Interviewer: The target is pyrimidine 5'-nucleotidase from an Anaerolineae bacterium: MPIRYLLFDLDDTLYQRSAGVMAQIGRQIRHYIVETLGLAMDEADTLARRYHHDYGTSLQGLLANHQIDADKYLAFVHNFSLDMLAPNPALDDLLASLPVEKVIFTNADRAHAERVLQRLGIRRHFSQIIDVVAVDYVSKPNLPAYTGCLRLLNASADECVMIEDSGRNLQPAAALGMVTVLVDGAPDDRADYHIDTILELGPVIDAICADGACG

The starting minibinder is: GKIERTPEEREEFAAFAREMFDANRRMARLILANPGSYTEKQLALFREKIALADELEAQLAREMA

The predicted pose of the binder on its target:
């Protein structure tokens, strides 16, 4: 099938993990748990890790085991300055060169995604932002996140390339039939293509498009 | 292009896919047993997740045959 969509994860994919955005989100998650559930910080850290392991994300575990407002959680954990990020003209040029429609598919909310994309100077390249809210608060790696994404795009999996930093989040995409690209992933993670930085995506898309038509 | 897999690599991919299906079923069962803040609409998605995992695993088994 011709490739119609490039599905980009946002955090730790469109900018390097070393920038520290996900570390800051992790700190905010622990603070949220302390404030909302009254736990000590070390207990909050343990709980956040357990929920991530057992449910896929801390949000999923919190929704399953507590009475929380998902929108307030999302606003809280993303409420910090993005000063650690800078505009990325090389990425702006790369995205402009890719001949396929580009979509954000993120476990974050739209507000965070808009801020990150504007900060990086790349917002204009993305026709849609499919955030956790758009898939009914069921986040990757849960299968309904992926089928919800495909439904919103009116696309089949074999028309999509998924670009992600998390091997765990790529596995459901692969099982559904998406082409998978791992960015800065663990050595043992499996994907159809492996790159160290998002700036290396060009040759990968060229190879994918050579094997099948791209729109 | 697309990675061509040896028989060993195909079986390794299948094993990872089966683990992913199992993890998704386990997560869905945990949520359905203790629904917490989930709405009935969201709970329906988790019920569908179990059925979808079963369907995808059956499809994988046919492709590996």
């Amino acid at each position: 099938m011709p490739i119609r969509y490039l599905l980009f994860d946002l955090d730790d994919t469109l900018y390097q993990r070393s920038a520290g955005v996900m570390a800051q989100i992790g700190r905010q998650i622990r603070h949220y748990i302390v404030e909302t559930l009254g736990l000590a910080m070390d207990e909050a850290d343990t709980l956040a890790r357990r929920y991530h392991h057992d449910y896929g994300t801390s949000l999923q575990g919190l929704l399953a085991n507590h009475q929380i407002d998902a929108d307030k959680y999302l606003a809280f954990v993303h409420n910090f300055s993005l000063d650690m990020l800078a505009p990325n003209p090389a990425l702006d040029d790369l995205l402009a060169s890719l001949p396929v429609e580009k979509v954000i598919f993120t476990n974050a909310d739209r507000a965070h995604a808009e801020r990150v994309l504007q900060r990086l100077g790349i917002r204009r390249h993305f026709s849609q932002i499919i955030d956790v809210v758009a898939v009914d608060y069921v986040s990757k790696p849960n299968l309904p996140a992926y089928t919800g994404c495909l439904r919103l795009l009116n696309a089949s999996a074999d028309e999509c390339v998924m670009i992600e930093d998390s091997g765990r989040n790529l596995q459901p995409a692969a099982a559904l039939g998406m082409v998978t690209v791992l960015v800065d992933g663990a050595p043992d993670d499996r994907a159809d293509y492996h790159i160290d930085t998002i700036l290396e995506l060009g040759p990968v898309i060229d190879a994918i498009c050579a094997d099948g038509a791209c729109g | 292009g697309k990675i061509e897999r040896t028989p060993e690599e195909r079986e390794e991919f299948a094993a990872f896919a089966r683990e992913m299906f199992d993890a998704n079923r386990r997560m869905a069962r945990l949520i359905l047993a203790n629904p917490g803040s989930y709405t009935e609409k969201q709970l329906a998605l988790f019920r569908e997740k179990i059925a979808l995992a079963d369907e995808l695993e059956a499809q994988l088994a046919r492709e590996m045959a």

Designer: Every structure and effect on binding here is a computed prediction, presumably a reasonable guess, but not a measurement.

Interviewer: Is binding lower or higher after the binder change M27R?

Designer: Lower, by prediction. Binder Met27, in helix 1, rests against target Tyr55, and with arginine the binder cannot be placed reliably. A charged group probably suits this spot less than a flexible, nonpolar one. The starting design remains the template, our best so far.

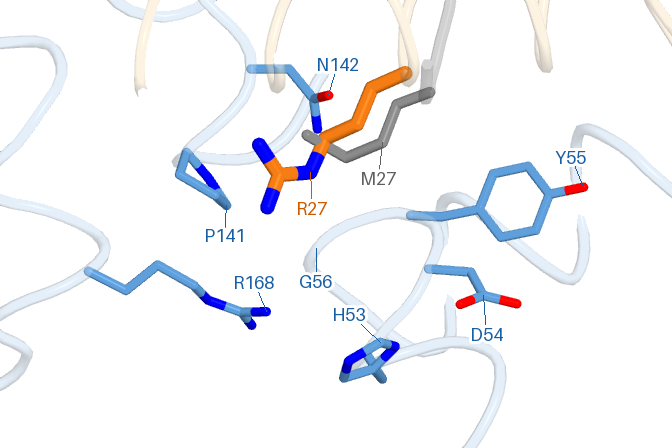
M27R near target Asp54, Tyr55 and Asn142, with the old side chain gray, the new one orange and target residues blue. Dashes in these pictures mark polar contacts in a single prediction; the description keeps to bonds found in a majority of the models.

Interviewer: After E12R, how well does the binder bind?

Designer: Probably better, the prediction says. In helix 1, binder Glu12 forms a salt bridge with target Arg190, while Arg12 pairs with neighboring Asp189 instead. Binder Phe16 also gains contact with that aspartate. This target loop offers both charges, and the acidic partner seems preferable. E12R joins the template.

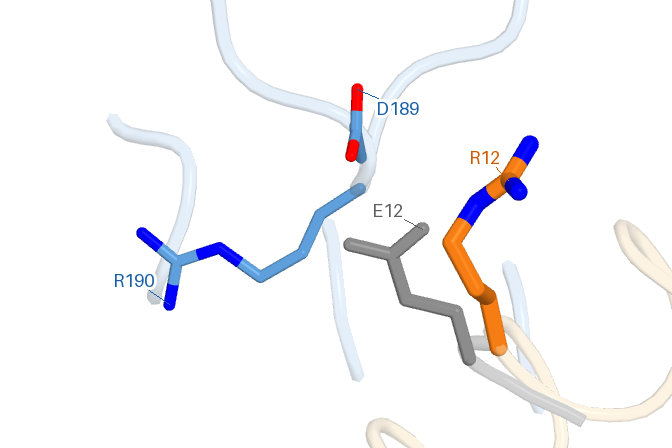
E12R beside target Asp189 and Arg190.

Interviewer: Does Y38E make it bind better?

Designer: No, predicted binding is far worse. Tyr38, in the loop between the binder's helices, hydrogen-bonds to target Gln60 and lies against Leu63 and Ala64. Glutamate leaves the binding arrangement uncertain, plausibly because a carboxylate cannot replace a ring on that nonpolar surface. Tyr38 stays.

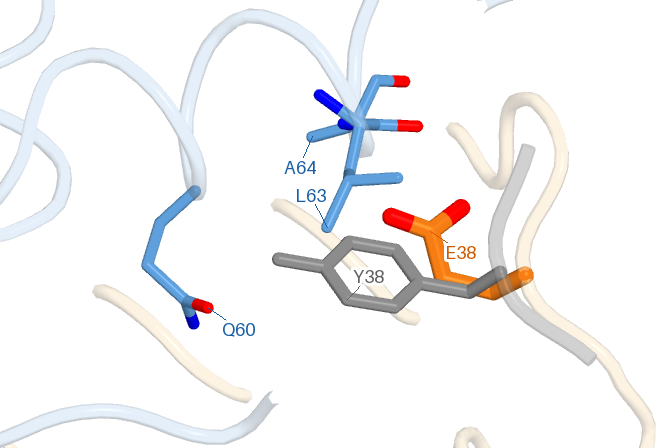
Y38E laid onto the earlier design's pose, with target Gln60, Leu63 and Ala64.

Interviewer: Rank N24Q+Q42Y against the template: which binds more strongly?

Designer: The template, by a large predicted margin. Binder Gln24 keeps asparagine's hydrogen bonds to the target backbone at Pro141 and Leu143. In helix 2, binder Tyr42 trades glutamine's bond to the backbone of target Asp136 for one to Tyr137, and touches both residues and Val138. Farther away, binder Arg5 and Arg12 lose their salt bridges. The larger side chains may shift the binder, but neither change can be blamed alone.

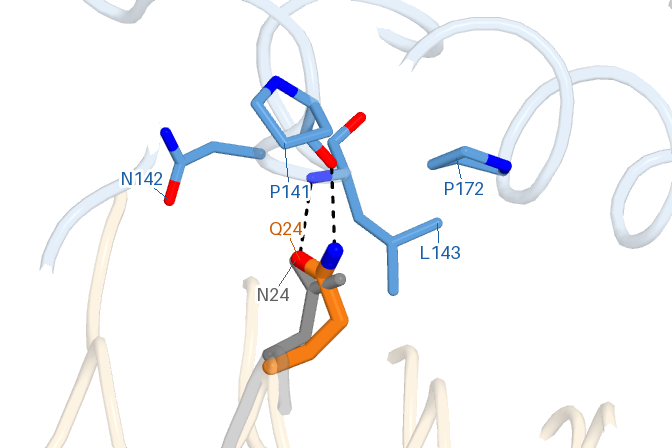
N24Q with target Pro141, Asn142 and Leu143.

Interviewer: Does M27R+Y38M give the target a stronger partner than the template?

Designer: No, a far weaker one is predicted. Binder Met27 contacts target Asp54 and Tyr55, while binder Tyr38 holds the patch around target Leu63. The variant has no dependable placement, so its contacts are unknown. Disturbing both sites is the likely trouble, and both changes are dropped.

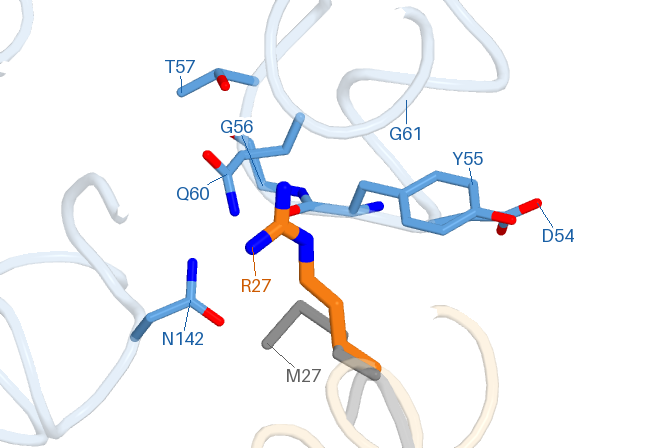
M27R laid onto the earlier design's pose, near target Asp54, Tyr55 and Gln60.

Interviewer: Is binding lower or higher after I3P+A23E?

Designer: Higher, as modelled. In the binder's N-terminal tail, Ile3 only grazes the target, whereas Pro3 settles against target Asp192 and Tyr193, and binder Gly1 and Lys2 gain contacts too. In helix 1, binder Ala23 has no consistent partner, but Glu23 forms a salt bridge with target Arg168. A stiffer tail, the charge pair or both could help. Both changes enter the template.

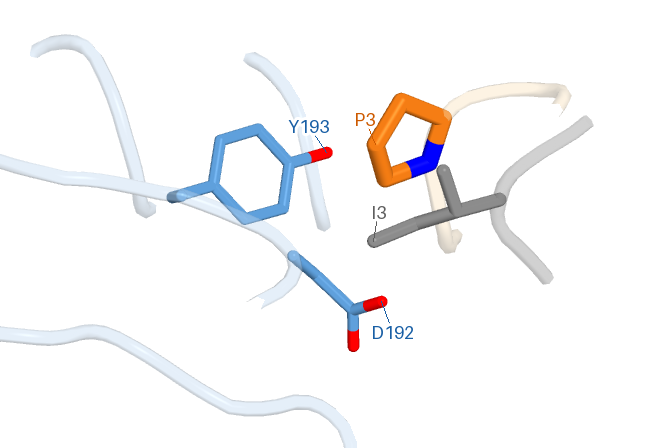
I3P with target Asp192 and Tyr193, the old binder laid onto the new pose.

Interviewer: How well does it bind after P3V+Y38S?

Designer: Less well, the prediction suggests. Binder Val3 merely brushes target Asp192, giving up proline's packing. Binder Ser38 hardly reaches target Leu63 and lacks tyrosine's bonds to Gln60. Either loss could matter, and the template stands.

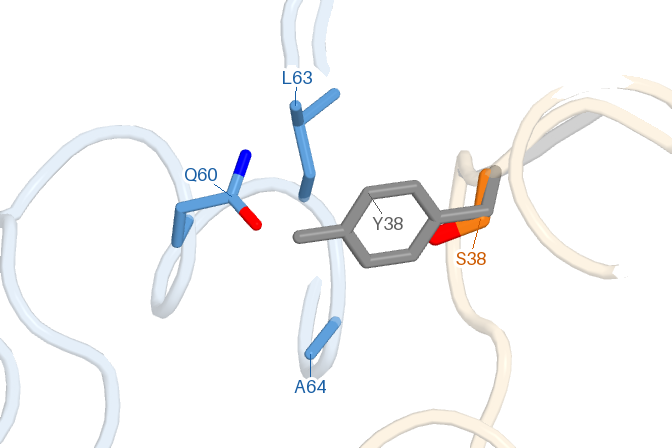
Y38S with target Gln60, Leu63 and Ala64.

Interviewer: Does K49Q improve binding?

Designer: Yes, predicted binding rises greatly. In helix 2, binder Gln49 keeps lysine's hydrogen bond to target Asn142 and its packing against Asn142 and Pro144, though not Leu143. Binder Met27 exchanges target Asp54 for Pro141 and Asn142, while binder Tyr38 loses its bond to the side chain of target Gln60. A neutral amide may be easier to bury here than a charge, though the contacts hardly explain so large a gain. K49Q is carried forward.

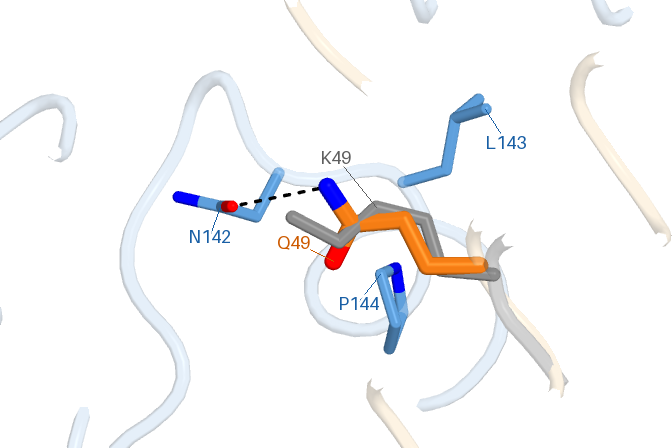
K49Q beside target Asn142, Leu143 and Pro144.

Interviewer: Which binds more strongly, K41V+L52M or the template?

Designer: Neither; the predictions look equivalent. Both changes lie in helix 2. Binder Lys41 only skims target Asp136, and valine finds no lasting contact. Binder Met52 keeps leucine's contact with target Leu143 and adds Pro144 and Thr147, yet the pair brings no net gain and is not kept.

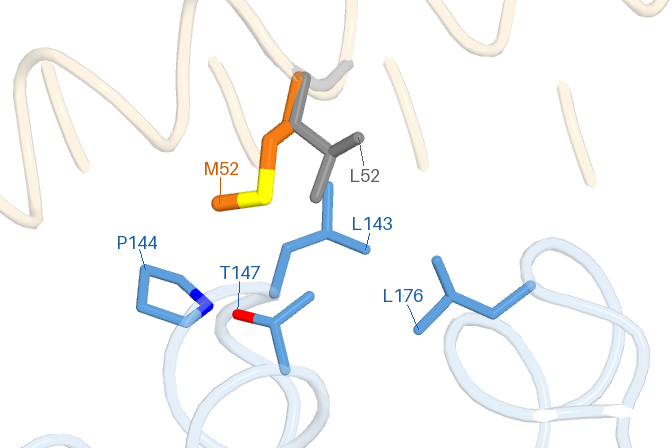
L52M with target Leu143, Pro144 and Thr147.

Interviewer: Does K2R give the target a stronger partner?

Designer: No, an equivalent one is expected. In the tail, binder Lys2 bonds to the backbone of target Met178. Arginine adds a bond to the backbone of target Gly177 and a salt bridge with Asp192. However, binder Arg12 loses target Asp189 and sits near the positive Arg190, perhaps cancelling the benefit. The lysine stays.

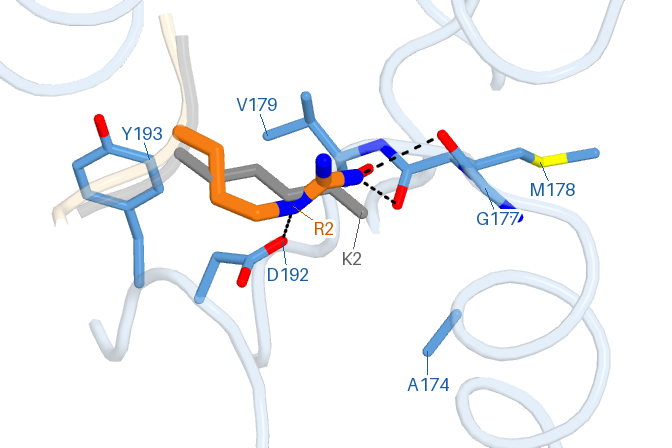
K2R with target Gly177, Met178 and Asp192.

Interviewer: Is binding lower or higher after F16T+N34I?

Designer: Neither; it is computed as essentially the same. In helix 1, binder Thr16 retains phenylalanine's contact with target Arg190 but not Asp189. In the connecting loop, binder Ile34 gives up asparagine's hydrogen bond to target Asn65, while binder Tyr38 regains its bond to the side chain of target Gln60. The template is unchanged.

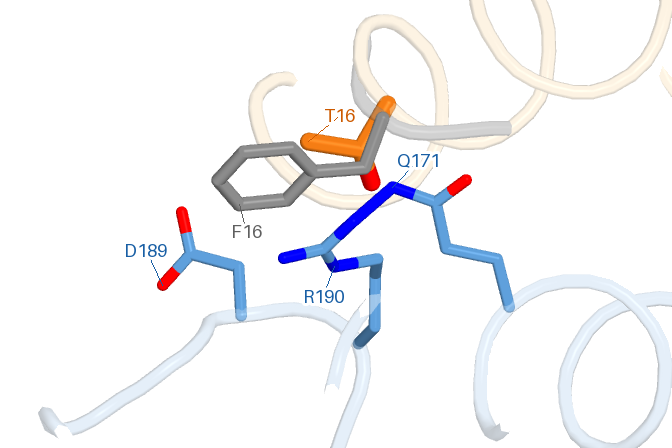
F16T with target Gln171, Asp189 and Arg190.

Interviewer: After F13D+L52E, how well does it bind?

Designer: About as well as before, by prediction. Binder Phe13, in helix 1, has no stable contact in this template. Aspartate there pairs with target Arg190, but binder Arg12 loses its own bridge. Binder Glu52 still leans on target Leu143, presumably through its nonpolar stem. Neither change is kept.

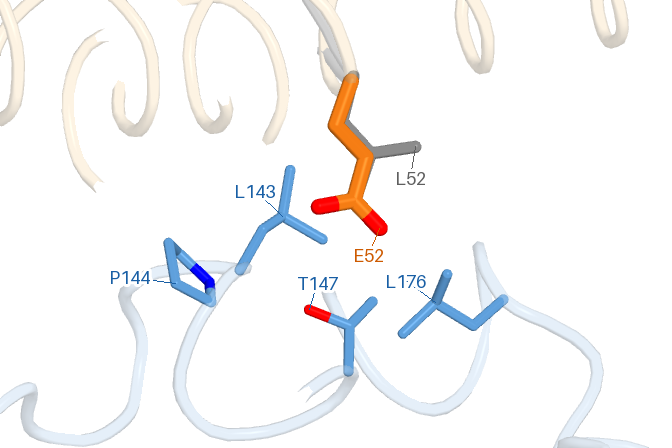
L52E with target Leu143, Pro144 and Leu176.

Interviewer: Does F16R make it bind better?

Designer: No, modelled binding stays about the same. Binder Arg16 loses the ring's contact with target Asp189 but still lies against Arg190 despite their like charges. Water or nearby acidic groups may soften the repulsion. The phenylalanine remains.

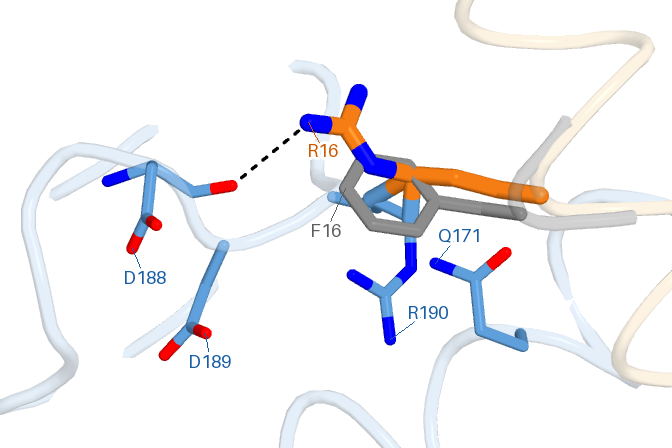
F16R near target Asp188, Asp189 and Arg190.

Interviewer: How does F16T alone rank against the template?

Designer: They look equivalent in this round's prediction. Binder Thr16 touches target Gln171 and Arg190, where phenylalanine touches Asp189 and Arg190. An aromatic ring appears unnecessary here, but the template holds.

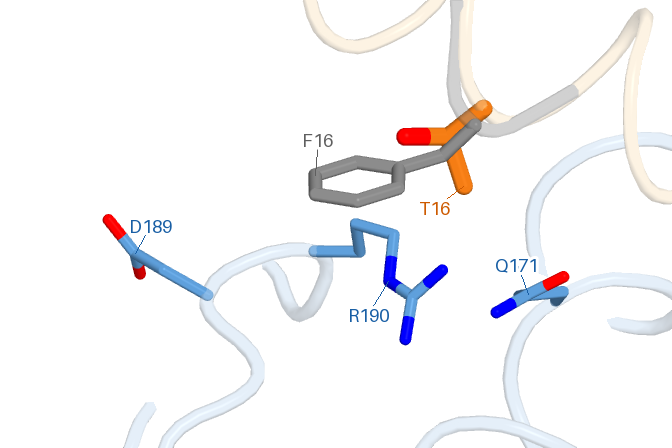
F16T beside target Gln171, Asp189 and Arg190.

Interviewer: Would K41H give the target a stronger partner?

Designer: No, a comparable one is predicted. Binder His41 packs against and hydrogen-bonds to target Asp136, which lysine scarcely reaches, while binder Met20 loses contact with target Leu143. These effects may balance, or the position may matter little. The change is not adopted.

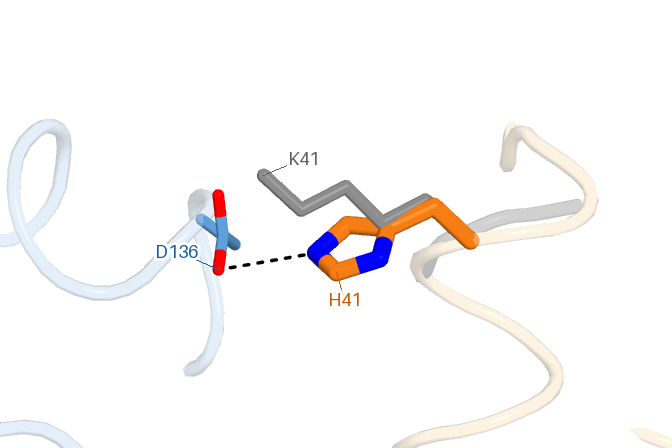
K41H with target Asp136.

Interviewer: Which design is best overall?

Designer: The one carrying I3P+E12R+A23E+K49Q, with a confidently modelled interface and far better predicted binding than the start: GKPERTPEERERFAAFAREMFDENRRMARLILANPGSYTEKQLALFREQIALADELEAQLAREMA

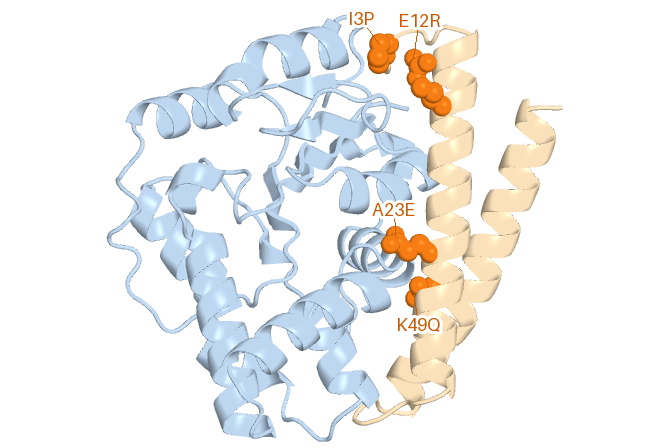
The whole final complex, with the target pale blue, the binder pale orange and side chains that differ from the start as orange spheres.

Interviewer: What does this target want from a binder?

Designer: The predictions favor nonpolar methionine at binder position 27 against target Tyr55, tyrosine at 38 against target Gln60, Leu63 and Ala64, and neutral glutamine at 49 beside target Asn142. Around target Leu143, binder Asn24 bonds to the backbone, while binder Met20, Leu52 and Leu56 provide packing, though none of these is varied alone.

They also favor arginine at binder position 12 near target Asp189 and, as a pair, proline at 3 against target Asp192 and Tyr193 with glutamate at 23 facing target Arg168. Binder positions 2, 13, 16, 34, 41 and 52 tolerate the changes tried, and new contacts there bring no predicted net gain. The predictions argue against arginine at 27, replacing the tyrosine at 38, and enlarging 24 and 42 together.